# Fitting a nanobody to a bacteriocin immunity protein

How can a nanobody grip a helical surface that mixes greasy side chains with charged and polar ones? It must cover the former without stripping the latter of water or partners. The target here is a bacteriocin immunity protein from Lactiplantibacillus pentosus. All structures and binding effects are computed, not measured.

Target sequence: MDADAETLEQLIETAYQELVDNQQSISYKNGLKRMIHELRNGKGTQFVMIDLYHNFRENDMVPVMLPTNNQKLYQYTWHMLLLLREKELKNRHLISQLAETPTIFDPYL

Starting nanobody: QVQLQESGGGLVQPGGSLRLSCAASGSISGYDFLGWYRQPPGKQREWVATINRGGNTAYADSVKGRFAISRDNAKNTVYLQMNDLKPEDTAVYYCNAFSIDYNSWGQGTQVTVSS

The two are predicted to dock like this:
Amino acid sequence: MDADAETLEQLIETAYQELVDNQQSISYKNGLKRMIHELRNGKGTQFVMIDLYHNFRENDMVPVMLPTNNQKLYQYTWHMLLLLREKELKNRHLISQLAETPTIFDPYL
Amino acid sequence: QVQLQESGGGLVQPGGSLRLSCAASGSISGYDFLGWYRQPPGKQREWVATINRGGNTAYADSVKGRFAISRDNAKNTVYLQMNDLKPEDTAVYYCNAFSIDYNSWGQGTQVTVSS
Repeated sequence: MDADAETLEQLIETAYQELVDNQQSISYKNGLKRMIHELRNGKGTQFVMIDLYHNFRENDMVPVMLPTNNQKLYQYTWHMLLLLREKELKNRHLISQLAETPTIFDPYL
Repeated sequence: QVQLQESGGGLVQPGGSLRLSCAASGSISGYDFLGWYRQPPGKQREWVATINRGGNTAYADSVKGRFAISRDNAKNTVYLQMNDLKPEDTAVYYCNAFSIDYNSWGQGTQVTVSS
């Protein structure tokens, strides 16, 4: 696992351990556990970060309301995806999924 | 963590240019991402530009081609060159330095683009 994958796994693990089980957050929390498995099974970090982004969005997570380590995970993932968007140039699927993301998803960070 | 201070804002006519500076109280080399954000009047803060340790940059679509972020590690300073300014660029501009351990914000500098 490269250095970026190790960093991302540590962030996800720390964010996962910070969450309590409740009805509002359980789907989001289960998503984090799934993404830890994806990284350990060798899924590329760029794709895991896309999965994280969708996990935030599809569960209506509000970044400023998240606990500290979940805010760090969101912020790290978001910054990485901004740069990935610029670097991938012509990945049609990735570009389509990220077209409005940085402006809309970062209301207060 | 560092403290950040923006400067270089002001009143400018449409089509004009400004260069914002963000001076850090210490080394910026330890931060993963340095960036500029802006808060237009009555709106939420929005991302403008990011630069990472390797010098790779990203820009919001609304400023791409007009704005350029850069960094000078020796001076612990981040810059935002803003060209071809438009009234919709009017905002308070904030500098940000982000790492896993630290997330530092400046206090902001006002940019007003008006004829």

Numbering is sequential along each chain, not by an antibody scheme. Each trial changes the incumbent, the best nanobody so far.

## Trial 1

Problem: In CDR3, F98 rests against target Q75, Y76 and H79. What does F98W do?

Solution: Predicted affinity is much higher, and this design becomes the incumbent. W98 keeps those contacts, reaches target K72 and hydrogen-bonds to Q75. Its larger ring, with an NH donor, probably suits this partly polar patch.

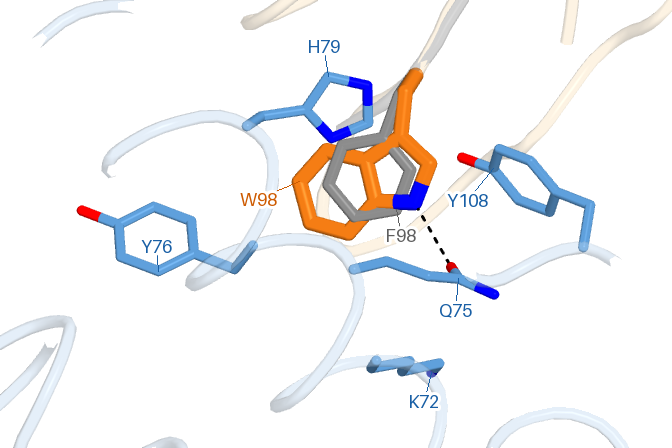
F98W by target K72, Q75, Y76 and H79, with the old side chain gray, the new orange and target residues blue. These views use one predicted model apiece and draw its polar contacts as dashes; the discussion ignores those that don't recur across predictions.

## Trial 2

Problem: F33, in CDR1, lies against target Y76, H79, M80 and L83. How does F33H fare?

Solution: It scores far below the incumbent, and no reliable pose emerges. A smaller, polar ring is probably a poor cover for methionine and leucine.

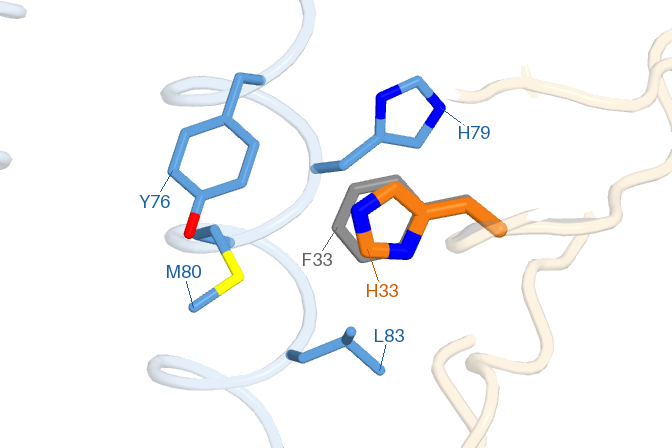
F33H, laid onto the earlier pose, by target Y76, H79, M80 and L83.

## Trial 3

Problem: T57, in CDR2, only grazes target L83 and E86. Does T57V matter?

Solution: Predicted affinity is about the same, so the incumbent stays. Valine remains peripheral, and a contact gained between binder W98 and target Y108 brings no evident benefit.

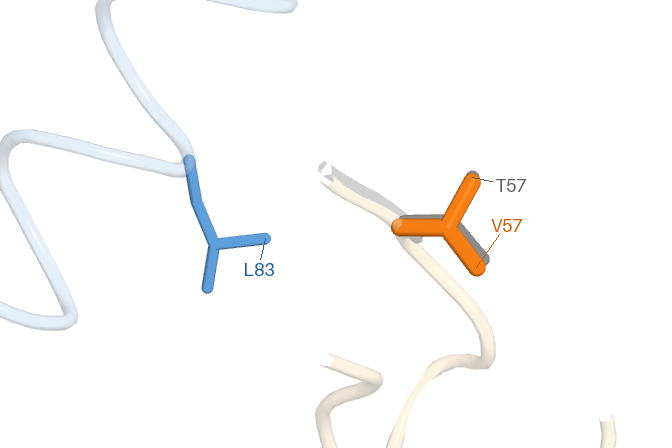
T57V near target L83.

## Trial 4

Problem: F33 covers target Y76, H79, M80 and L83, while N56 in CDR2 brushes L83. What follows from F33Q with N56D?

Solution: The pair is predicted to diminish binding sharply. The nanobody docks differently: Q33 touches target R34 and hydrogen-bonds to E38, while D56 finds no lasting partner. Losing the ring may unseat it, though neither change is isolated.

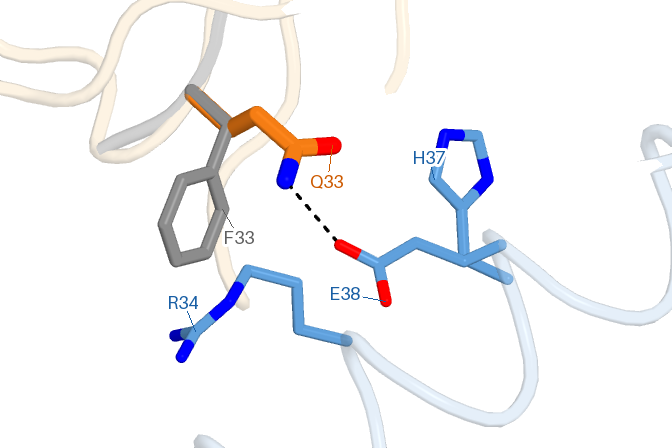
F33Q by target R34, H37 and E38, with the old binder laid onto the new pose.

## Trial 5

Problem: A58, in CDR2, sits against target L82, L83 and E86. What is the effect of A58D?

Solution: It is expected to hurt badly. In a different pose, D58 hydrogen-bonds to target Q97 and lies near the like-charged D51. The original spot, between leucines and a glutamate, likely rejects a negative charge.

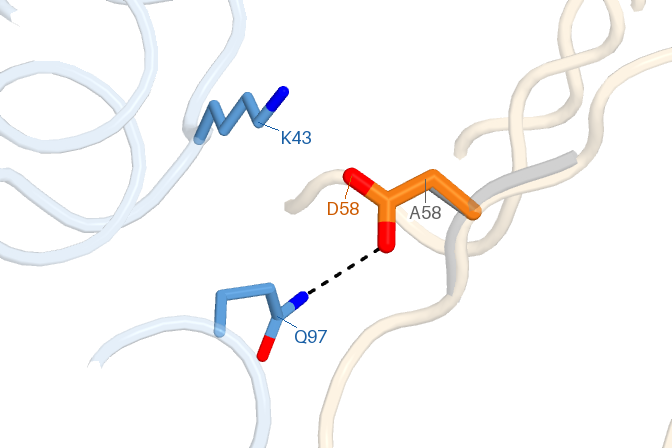
A58D by target K43 and Q97, with the old binder laid onto the new pose.

## Trial 6

Problem: F33 meets target Y76, H79, M80 and L83, and N56 skims L83. How does F33Y with N56D compare?

Solution: Predicted affinity is much lower. Yet Y33 keeps all four partners and D56 forms a salt bridge with target K87, so the contacts do not explain the loss.

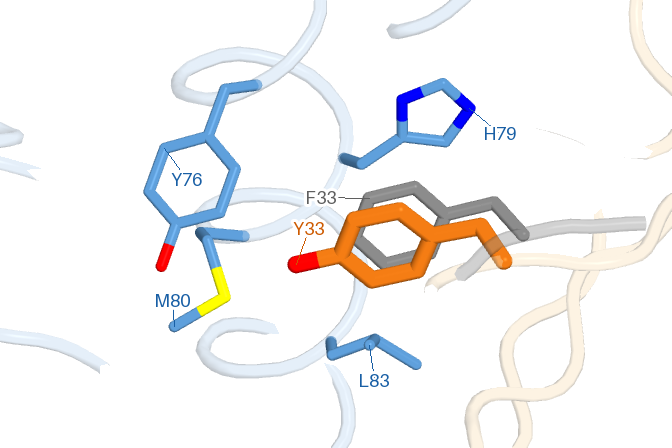
F33Y by target Y76, H79, M80 and L83.

## Trial 7

Problem: F33V replaces the ring on target Y76, H79, M80 and L83, and Y59N alters a CDR2 residue that hardly reaches E86. What results?

Solution: The design scores far below the incumbent and has no dependable pose. Valine may be too short to span the patch, but Y59N could contribute.

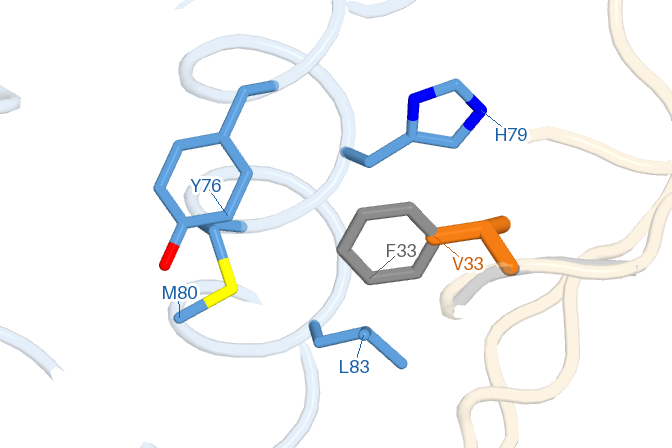
F33V, laid onto the earlier pose, by target Y76, H79, M80 and L83.

## Trial 8

Problem: Y59 grazes target E86. I100, in CDR3, touches target L11 and hydrogen-bonds to K72 through the backbone. What do Y59S and I100W do together?

Solution: They are predicted to boost binding, and both enter the incumbent. W100 retains the backbone bond and spreads across target L11, N69, K72 and L73, while S59 stays marginal. The wider packing is the likelier cause, though it is not tested alone.

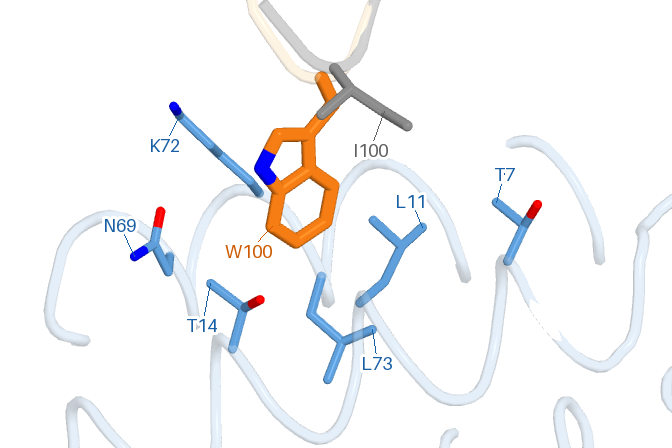
I100W by target L11, N69, K72 and L73.

## Trial 9

Problem: F33 still covers target Y76, H79, M80 and L83. What does F33Y do by itself?

Solution: Predicted affinity is far lower. Y33 loses target Y76, and binder W100 loses target N69. The added hydroxyl may crowd a snug site or be costly to bury, which could also account for trial 6.

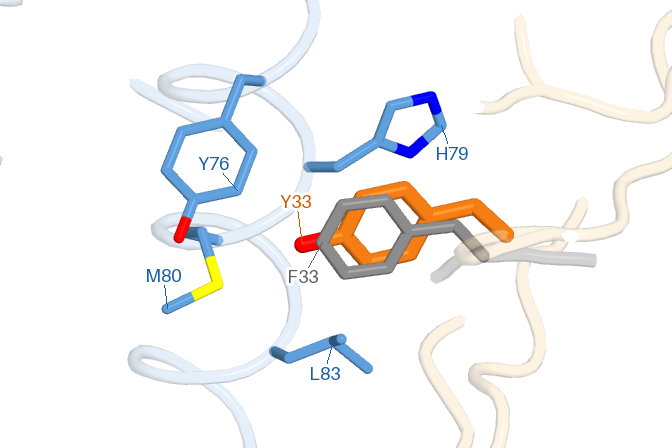
F33Y by target Y76, H79, M80 and L83.

## Trial 10

Problem: F33 contacts target Y76, H79, M80 and L83. W98 contacts K72, Y76 and H79 and also Q75, its hydrogen-bond partner. How do F33N and W98Y fare?

Solution: They are expected to hurt greatly, and no pose is trustworthy. Both shrink a well-packed side chain, so either could be responsible.

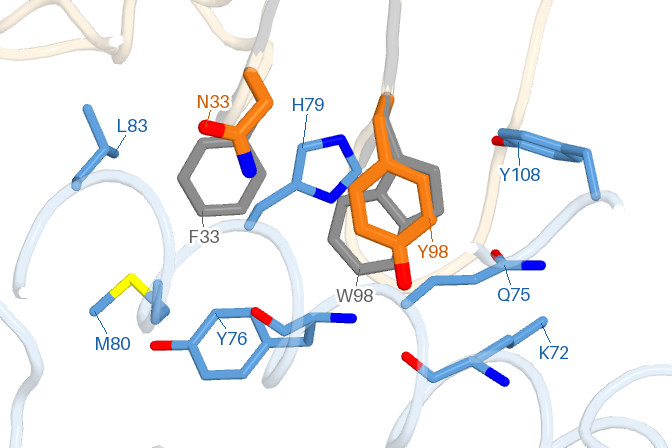
W98Y and F33N, laid onto the earlier pose, by target K72, Q75, Y76, H79, M80 and L83.

## Trial 11

Problem: S59 has only a glancing contact with target E86. What does S59R do?

Solution: It scores level with the incumbent and is not kept. Despite their opposite charges, R59 scarcely meets target E86, suggesting that this position lies at the interface's edge.

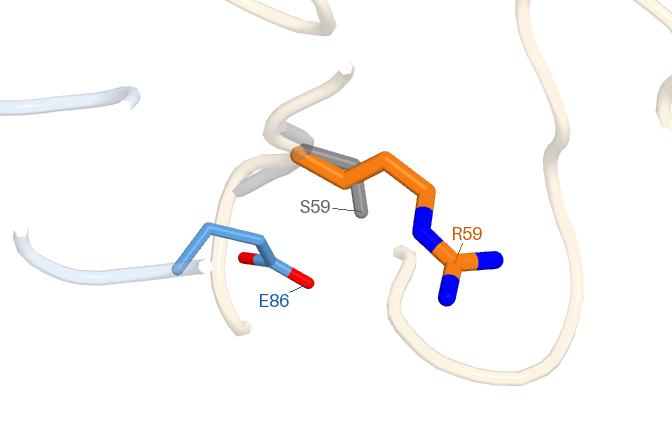
S59R near target E86.

## Trial 12

Problem: W100 covers target L11, N69, K72 and L73, while N103 in CDR3 brushes Q75 and Y108. What comes of W100K with N103Y?

Solution: Predicted affinity is much lower. K100 keeps the backbone bond to target K72 and hydrogen-bonds to Q10, and Y103 touches and bonds to Q75. However, the pose shifts, and binder Y37, Q44 and W105 lose target W78, L109 and Y108, respectively. The new bonds probably cannot repay the lost packing.

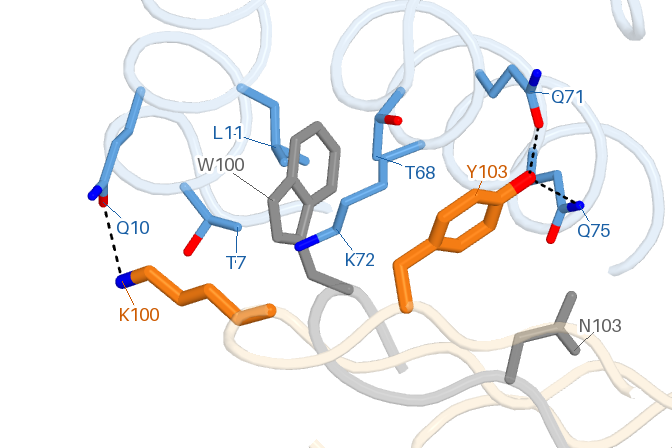
W100K and N103Y by target Q10, L11, K72 and Q75.

## Trial 13

Problem: F33 lies on target Y76, H79, M80 and L83, and T50 in CDR2 skims H79, L82 and L83. What about F33M with T50I?

Solution: The pair scores far below the incumbent, without a credible pose. Flexible methionine may not replace a flat ring, or isoleucine may crowd the interface.

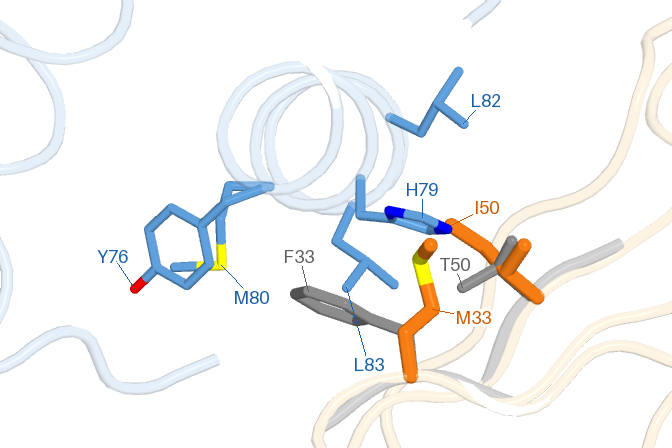
F33M and T50I, laid onto the earlier pose, by target Y76, H79, M80, L82 and L83.

## Trial 14

Problem: F33 spans target Y76, H79, M80 and L83, while N96 in CDR3 grazes Y108. How does F33I with N96F perform?

Solution: It is predicted to diminish binding greatly. I33 reaches only target H79 and M80, and F96 just brushes H79. Binder W100 loses target N69, and binder K64 nears the like-charged target R85. Reduced coverage at position 33 is one plausible cause.

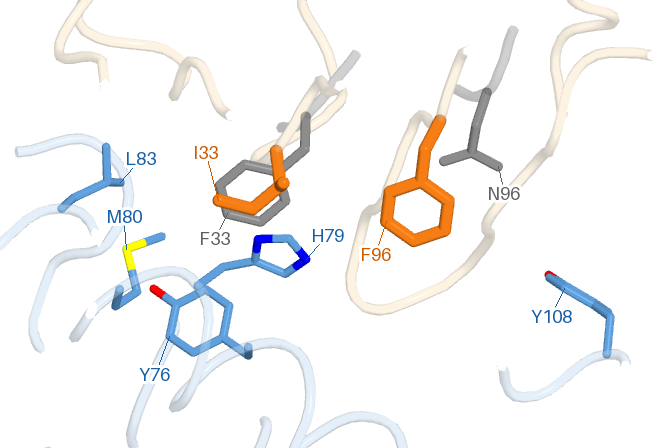
F33I and N96F by target Y76, H79, M80, L83 and Y108.

## Trial 15

Problem: N103 lightly touches target Q75 and Y108. What does N103F do?

Solution: Predicted affinity is lower, although F103 settles against target Y108. That contact does not explain the decline; this edge may prefer a small polar residue.

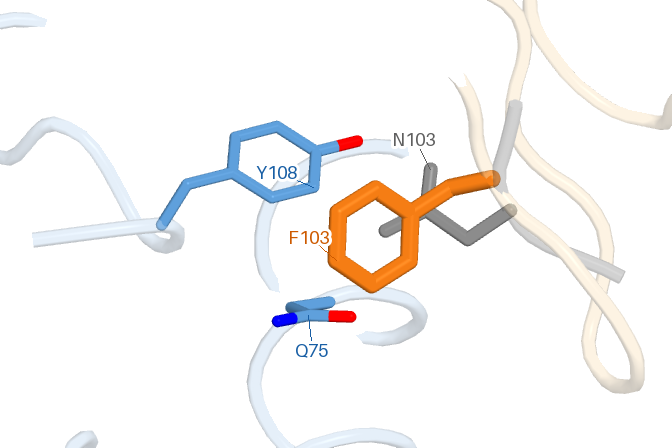
N103F by target Q75 and Y108.

## Trial 16

Problem: N52, in CDR2, rests on target L83, and N103 brushes Q75 and Y108. What follows from N52F with N103K?

Solution: The changes are expected to hurt severely, and no convincing pose appears. Bulk at position 52 or charge at 103 could be responsible.

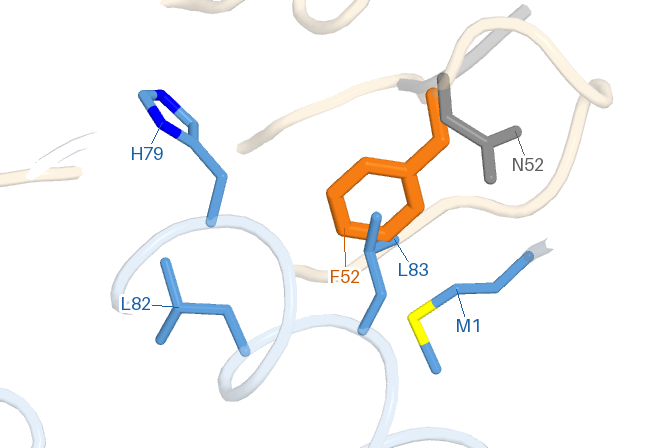
N52F, laid onto the earlier pose, by target H79, L82 and L83.

## What this target wants

The best design is that of trial 8, carrying F98W, Y59S and I100W. Its predicted affinity is far higher than the start's, and its interface is confidently modelled.

Final nanobody: QVQLQESGGGLVQPGGSLRLSCAASGSISGYDFLGWYRQPPGKQREWVATINRGGNTASADSVKGRFAISRDNAKNTVYLQMNDLKPEDTAVYYCNAWSWDYNSWGQGTQVTVSS

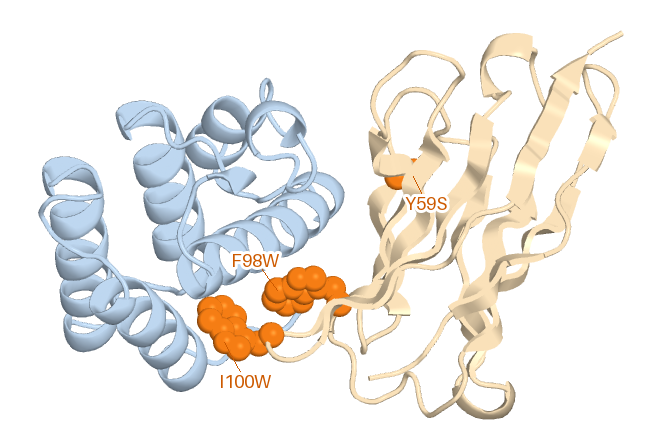
The final complex, with the target pale blue, the binder pale orange and side chains that differ from the start as orange spheres.

The predictions favor three aromatic anchors on the binder: F33 on target Y76, H79, M80 and L83; W98 along K72, Q75, Y76 and H79, with a hydrogen bond to Q75; and W100 over L11, N69, K72 and L73. Every design that replaces F33 scores far lower, although only histidine and tyrosine are tested alone.

Around these anchors, binder A58 and N52 meet target L83, and framework Y37, W47 and W105 together cover target W78, L82 and Y108. Binder D61 and K64 form salt bridges with target R85 and E86. These supports are best kept, though most go untested. Positions 57 and 59 appear tolerant.

The predictions argue against a negative charge at 58, phenylalanine at 103, and trading broad aromatic packing for scattered polar bonds.